Minibinder variants against a bS18 acetyltransferase

The target is [ribosomal protein bS18]-alanine N-acetyltransferase from Rhodospirillales.

Target sequence: MSDLPEVTFCGIEHVDLLAEMHSRSFAVSAWNAKDFLGLLIQKTNKGFIYCKNGHPVGFIIWQEVAGEAEILTFCVDPGSRGQGYSKKIISLLFEHLNQASVYKMFLEVSEDNMIALSLYRTMGFEEVARRSKYYHRPDGLSVDAVIMSVDI

Starting binder sequence: MIGEISKILLKIRMKYIMSQNLSEEEKYILFNLVRFLFPDEDVEIAISEEKAEKYKKLLERVKKNPKLKEIFEKIKKEFREEYKKLR

Co-folded model of the target and the binder:
């Protein structure tokens, strides 16, 4: 049995694991191991895997530039949802960013993702911009992407 | 997860900003302007006049700096080209 630390910072050795976890959350939209490799070889791009009892539960990847951060992808395994892990992962990222002297963080979320919007608002994020008609749904409706930020 | 437009912008900002010999302040300016790009329009800033004013101030700083202005124009041009391929 291989136990990962509760907070396992991402390296290039994790790209297959990240792709596997990502595919479980995003299916056809998921990034592959090559995408994660391309992200993680950049010094500005960082991530950690959150683990319980030695096993990965979710992960988050973000970019840090000039005192600001932007979440690039964030997921909790479908079987682990509803247990507060999303809030815990974001809280751990806040702690890291504060220690790294990052003062502001951004994210992007679909306007119809009410669960994520509620979580982010609870964590102190506020809407700062929108990308109009960003998502095109099968029923012909279009929805905005909401850009949110929080001071760290 | 960032969407396809933001994924294009991520690649473009790495190509045009991180490949340059820029100060931290210059990177800050360009990253913030690029974060809010949309294909054919300015990004709608829905919440705060204060944040909208900060964005406008960054635009003015770019317009007054020939180096940054050139970089930002290249970014906008490539972004429009890449966005058309999604269609």
């Amino acid at each position: 049995m291989s136990d990962l630390p509760e907070v396992t910072f991402c390296g290039i050795e994790h790209v297959d694991l990240l792709a596997e976890m990502h595919s479980r959350s995003f299916a056809v939209s998921a990034w592959n191991a090559k995408d994660f490799l391309g992200l993680l070889i950049q010094k500005t791009n960082k991530g950690f895997i959150y683990c319980k009892n030695g096993h990965p539960v979710g992960f988050i990847i973000w970019q840090e530039v000039a005192g600001e951060a932007e979440i690039l992808t964030f997921c909790v395994d479908p079987g682990s949802r509803g247990q507060g892990y999303s809030k815990k992962i974001i809280s751990l990222l806040f702690e890291h960013l504060n220690q790294a002297s990052v003062y502001k963080m951004f994210l992007e979320v679909s306007e119809d993702n009410m669960i994520a919007l509620s979580l982010y608002r609870t964590m102190g994020f506020e809407e700062v911009a929108r990308r109009s008609k960003y998502y095109h749904r099968p029923d012909g409706l279009s929805v905005d992407a909401v850009i949110m930020s929080v001071d760290i | 997860m960032i969407g396809e437009i933001s994924k294009i912008l991520l690649k473009i900002r790495m190509k045009y900003i991180m490949s340059q010999n820029l100060s931290e302040e210059e990177k800050y300016i360009l990253f913030n302007l690029v974060r809010f790009l949309f294909p054919d329009e300015d990004v709608e800033i829905a919440i705060s006049e204060e944040k909208a004013e900060k964005y406008k101030k960054l635009l003015e700083r770019v317009k007054k700096n020939p180096k940054l202005k050139e970089i930002f124009e290249k970014i906008k041009k490539e972004f429009r080209e890449e966005y058309k391929k999604l269609r």

All structures and effects described here are computed predictions, unconfirmed by experiment.

The first candidate changes binder Met1 to Ser and is predicted to perform far worse against the target than its parent, the starting design. Methionine, at the tip of the N-terminal loop, rests against target Phe26, Ser29, Trp31 and Thr73, whereas serine only grazes target Ser29 and Tyr135. The loop also loses backbone hydrogen bonds to target Leu72 and Glu108, suggesting that the long nonpolar side chain helps anchor it.

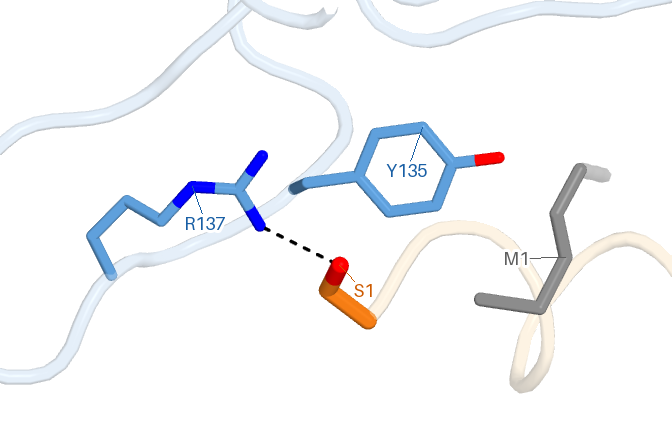
Met1 to Ser near target Tyr135 and Arg137, with the old binder laid onto the new pose, the old side chain gray, the new one orange and target residues blue. Throughout, dashed lines are the polar contacts of just the one model drawn; the text follows the consensus of the predictions, so the two can differ.

With Tyr28 to Ala, in the binder's second helix, predicted affinity is far lower than the parent's. The tyrosine lies against target Glu68, while alanine just brushes target Ala66, and some N-terminal contacts also disappear. A methyl group is probably too short to span this gap.

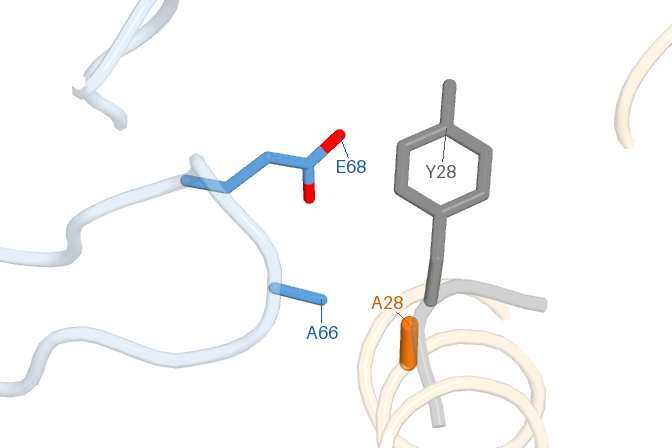
Tyr28 to Ala, with target Ala66 and Glu68.

Ala46 to Thr, in the binder's strand, is flagged for a possible loss of affinity in the prediction. Alanine hardly reaches target Val128 and Ala129, and threonine gains a backbone hydrogen bond with target Arg130. However, the N-terminal loop loses its bonds to target Leu72 and Glu108, which may outweigh the local gain.

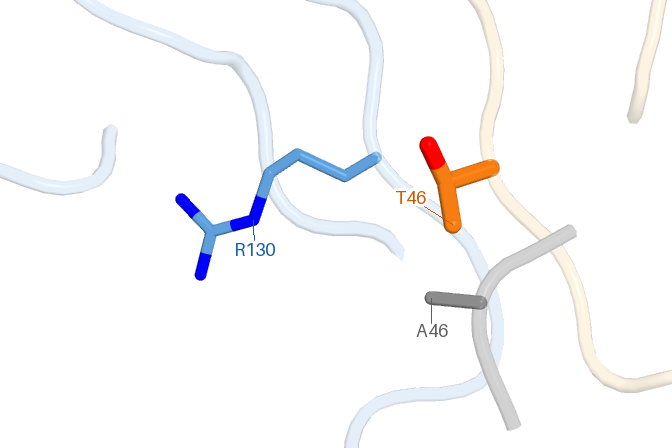
Ala46 to Thr beside target Arg130, with the old binder overlaid on the new pose.

Binder Gly3 to Arg is predicted to be affinity-reducing. The glycine backbone hydrogen-bonds to target Glu108 and Tyr134. Arginine instead lies across target Phe26, Ser29 and Trp31, while binder Met1 and Ile2 lose contact with that tryptophan. The large side chain seems to compete with its neighbors for one surface.

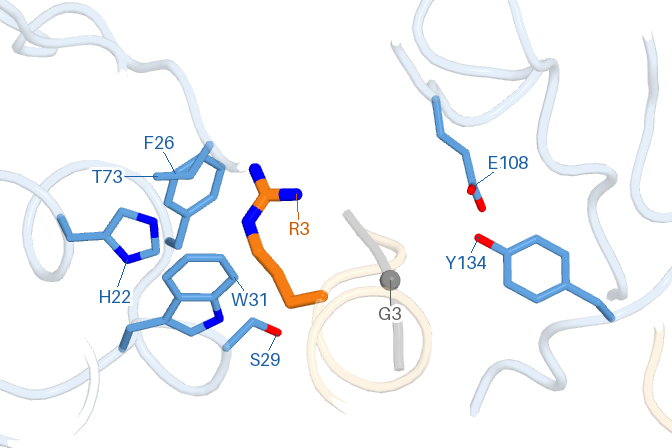
Gly3 to Arg, with target Phe26, Ser29, Trp31, Glu108 and Tyr134.

Under Ser6 to Asp, in the same binder loop, computed affinity goes down sharply. Serine hydrogen-bonds to target Glu108 and Arg131. Aspartate loses those bonds and puts a negative charge near the glutamate, so repulsion is a likely cost in this pose. The loop's backbone bond to target Leu72 goes too.

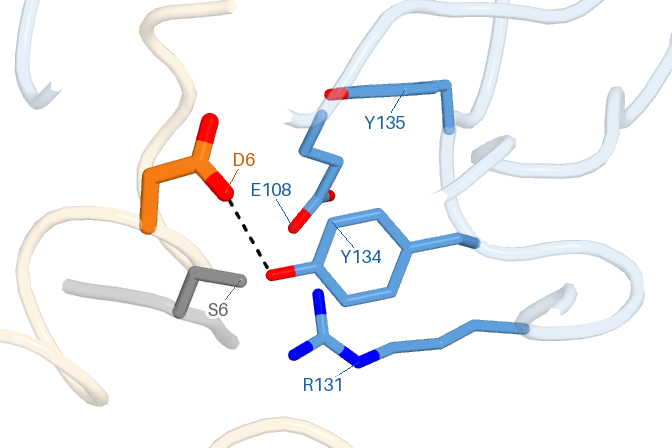
Ser6 to Asp, with target Glu108, Arg131, Tyr134 and Tyr135.

Once Ile2 to Leu is made, the binder is expected to grip the target more loosely than the parent does. Isoleucine touches target Trp31 and Leu72 and pairs with the latter's backbone, but leucine keeps only the tryptophan contact. Since both are similarly hydrophobic, the loss probably reflects how the loop's backbone is seated.

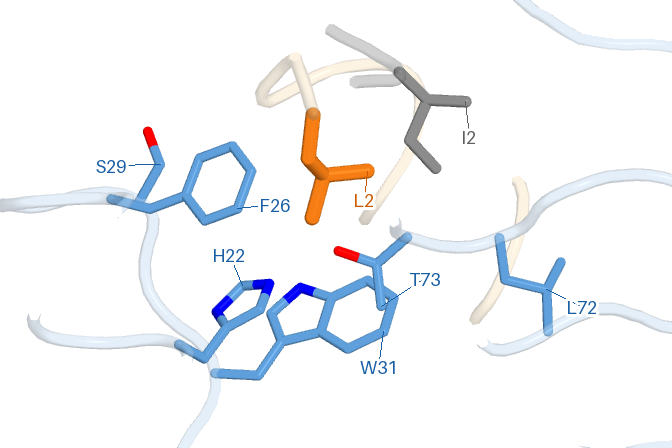
Ile2 to Leu near target Trp31, Leu72 and Thr73, with the old binder overlaid on the new pose.

The candidate with Lys51 to Tyr, in the binder's third helix, is predicted to perform better than the parent. Lysine forms a salt bridge with target Glu126 but sits near the positive charge of target Lys104. Tyrosine gives up the bridge, hydrogen-bonds to that lysine, keeps contact with target Val128 and reaches target Phe106. Binder Ser48 also gains a backbone bond to target Val128. Relief of repulsion and added aromatic packing plausibly both help, and this candidate becomes the parent.

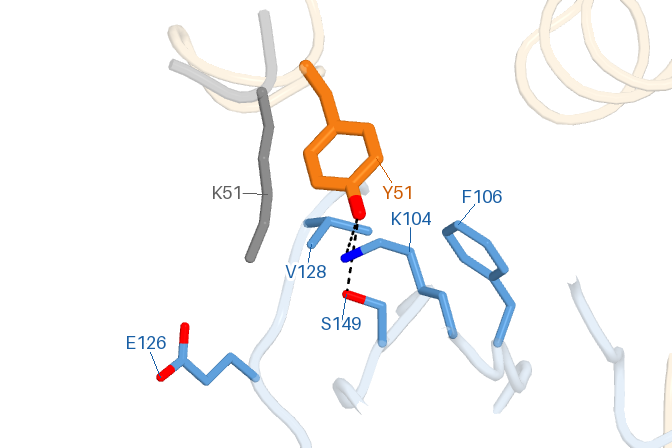
Lys51 to Tyr, with target Lys104, Phe106, Glu126 and Val128.

For binder Tyr28 to Arg, predicted affinity is similar to the new parent's. Arginine preserves the contact with target Glu68 and adds one with target Ala66, without forming a salt bridge. Its long side chain can apparently stand in for the ring, as alanine cannot. The parent keeps tyrosine.

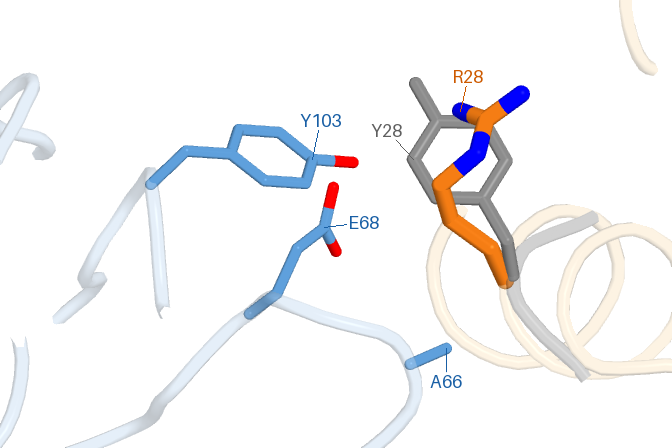
Tyr28 to Arg, with target Ala66, Glu68 and Tyr103.

For Phe31 to His, in the binder's second helix, the prediction flags a possible affinity loss. Both rings sit against target Val65, so the contacts do not explain the result. The more polar histidine may simply be a poorer partner for valine.

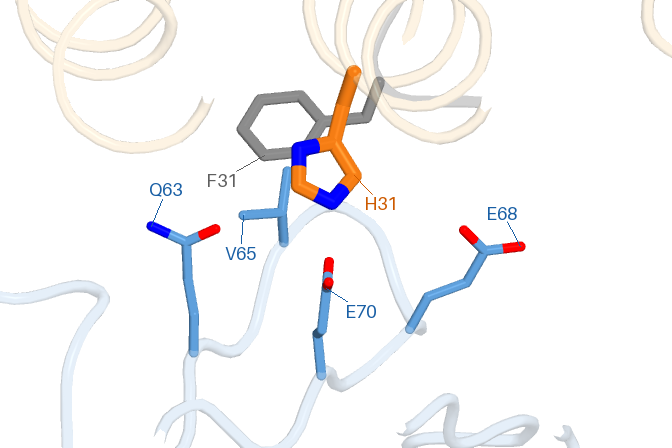
Phe31 to His, with target Gln63, Val65, Glu68 and Glu70.

Binder Ser6 to Asp, now made on the parent carrying Tyr51, is computed to be affinity-enhancing. Here serine hydrogen-bonds to target Glu108 and Tyr134. Aspartate bonds to the tyrosine and lies against it, with no close approach of its charge to the glutamate. Binder Glu24, Phe31 and Pro39 gain contacts with target Ala66, Gln63 and Tyr134, respectively. The reversal suggests that aspartate's value depends on how the loop sits in a given parent. The replacement is carried forward.

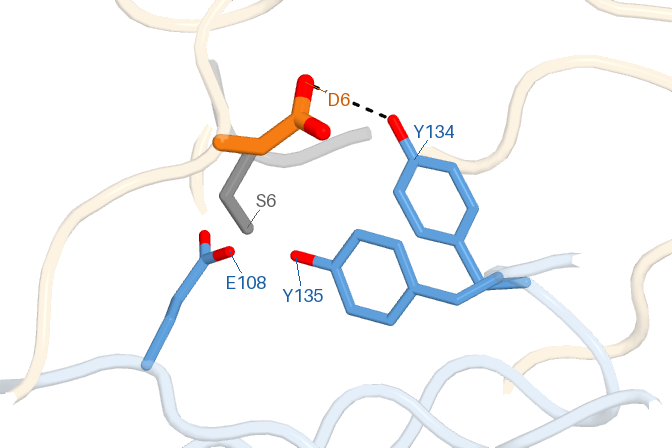
Ser6 to Asp near target Glu108, Tyr134 and Tyr135, with the old binder overlaid on the new pose.

Under Ile45 to Glu, in the binder's strand, modelled affinity holds steady. Isoleucine leans on target Arg131, while glutamate finds no lasting partner despite its complementary charge. Gains and losses elsewhere may cancel out, and the parent is unchanged.

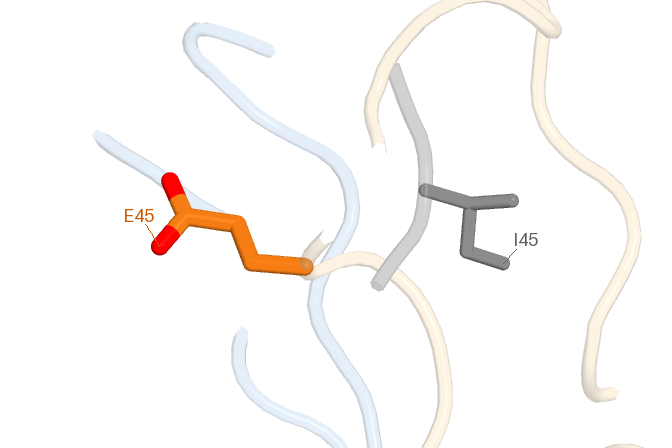
Ile45 to Glu, with the old binder overlaid on the new pose and no target residue close enough to draw.

With Asn32 to Arg in its second helix, the binder is predicted to hold the target more loosely than the parent does. Asparagine hydrogen-bonds to target Glu68, and arginine makes a salt bridge there plus a hydrogen bond to target Tyr103. However, binder Glu24, Arg35 and Tyr51 each lose a contact, so accommodating the longer side chain may cost more than its bonds return.

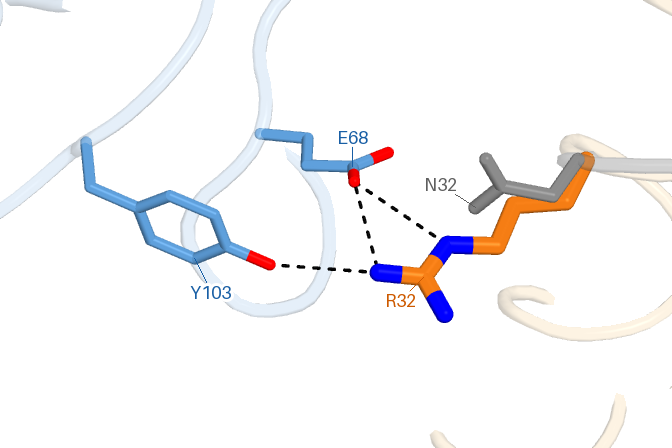
Asn32 to Arg, with target Glu68 and Tyr103.

The candidate changing binder Ile2 to Gly is predicted to outperform the parent. In this parent, isoleucine touches target Ser25, Phe26 and Cys75, and its backbone bonds to target Asn113. Glycine instead pairs with the backbone of target Phe74. Binder Met1 takes over the bond to target Asn113, binder Glu4 pairs with the backbone of target Glu108, and binder Ile5 meets target Glu70. A small, flexible residue probably lets the loop settle closer to the target's strands. This candidate becomes the parent.

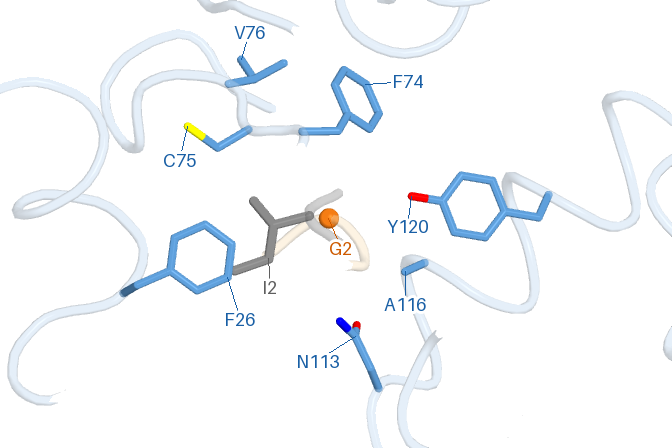
Ile2 to Gly, with target Phe26, Phe74, Cys75 and Asn113.

For Met18 to Phe, in the binder's first helix, computed affinity is far lower than the parent's. Methionine lies against target Gln42 and Asn45, whereas the ring shifts to target Thr44, Gln63 and Val65. The N-terminal loop loses its bonds to target Phe74 and Asn113. The rigid ring may shift the helix enough to unseat the loop that leads into it.

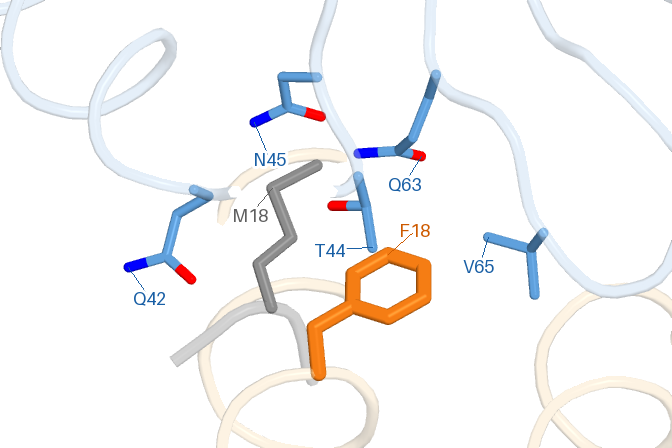
Met18 to Phe, with target Gln42, Thr44, Asn45, Gln63 and Val65.

Lys27 to Phe, in the binder's second helix, is flagged for a large predicted loss of affinity. Lysine only skims target Thr44 and Val65, and phenylalanine makes fuller contact with the valine. Yet binder Lys11 loses its salt bridge to target Asp35, and binder Asp6 comes near the like charge of target Glu108. These distant changes may account for the drop, which the local contact does not explain.

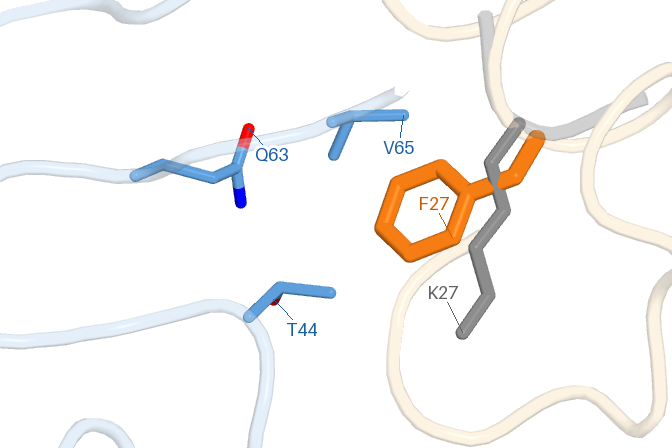
Lys27 to Phe, with target Thr44, Gln63 and Val65.

Binder Tyr28 to Ile is modelled as strongly affinity-reducing. Isoleucine keeps the contacts with target Ala66 and Glu68 and adds target Val65. Meanwhile, the N-terminal loop loses its bonds to target Phe74 and Asn113, and binder Asp6 approaches target Glu108. Taken with alanine and arginine, this suggests that the position needs a long side chain, and that a shorter, branched one supports a less favorable pose.

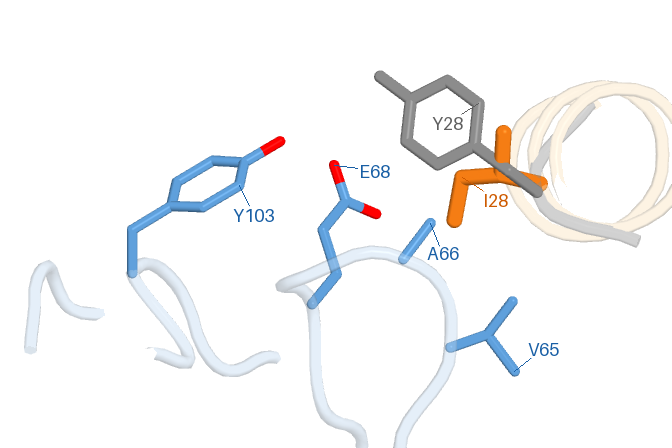
Tyr28 to Ile, with target Val65, Ala66, Glu68 and Tyr103.

Under Leu86 to Arg, in the binder's fourth helix, predicted affinity goes down. Neither residue makes lasting contact with the target, so there is no local explanation. The effect may be indirect, as binder Met1, Ile5 and Lys11 lose contacts with target Asn113, Glu70 and Asp35, respectively.

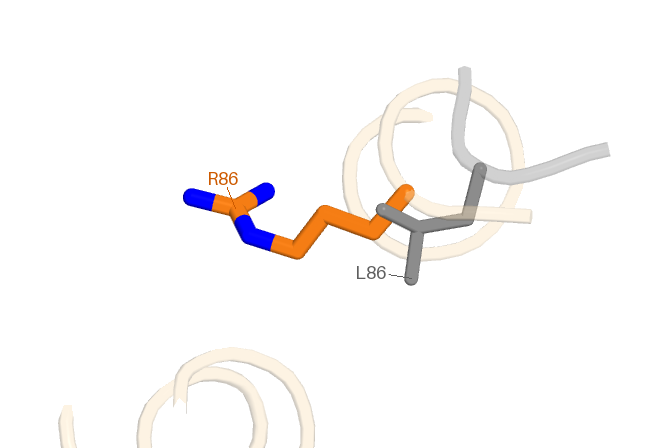
Leu86 to Arg, with no target residue close enough to draw.

The best design carries Lys51 to Tyr, Ser6 to Asp and Ile2 to Gly. It is predicted to bind far better than the starting design, and its interface is modelled with confidence.

Final binder sequence: MGGEIDKILLKIRMKYIMSQNLSEEEKYILFNLVRFLFPDEDVEIAISEEYAEKYKKLLERVKKNPKLKEIFEKIKKEFREEYKKLR

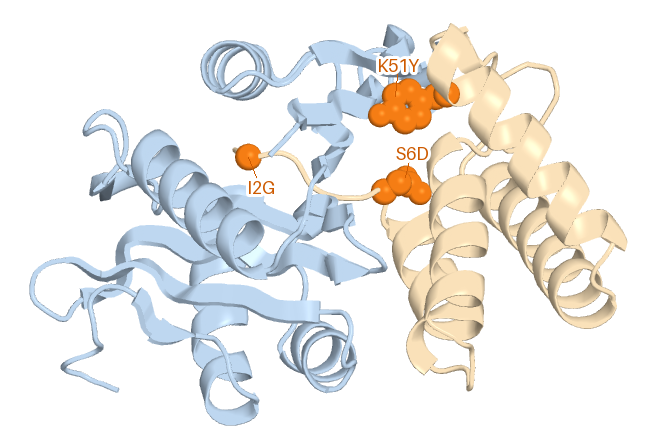
The whole final complex, with the target pale blue, the binder pale orange and the side chains that differ from the start as orange spheres.

The predictions favor a binder whose N-terminal loop pairs its backbone with target Leu72, Phe74 and Glu108. Glycine suits binder positions 2 and 3, and methionine does much better than serine at position 1, as tested in the starting design. Aspartate is favored at binder position 6 only where it can engage target Tyr134 while keeping its charge away from target Glu108. In the first helix, binder Leu10 and Met14 cover target Leu39 and binder Lys11 pairs with target Asp35, though these positions are untested. Flexible methionine is preferred to phenylalanine at position 18.

Along the binder's second helix, the predictions favor a long side chain such as tyrosine or arginine at 28, a nonpolar ring at 31 against target Val65, and a compact hydrogen-bonding residue at 32 facing target Glu68. Binder Arg35, also untested, bridges target Glu68 and Glu70. At binder position 51, tyrosine suits both target Lys104 and the nonpolar surface of target Phe106 and Val128. The neighboring binder strand pairs with the target's backbone and tolerates glutamate at 45.

The predictions argue against shortening binder residue 28, adding bulk at 3, 27, 32 or 46, putting arginine at 86, and bringing like charges close to target Lys104 or Glu108. A new local contact is not enough on its own, since several replacements that add one still lower predicted affinity while the N-terminal loop loses its backbone bonds.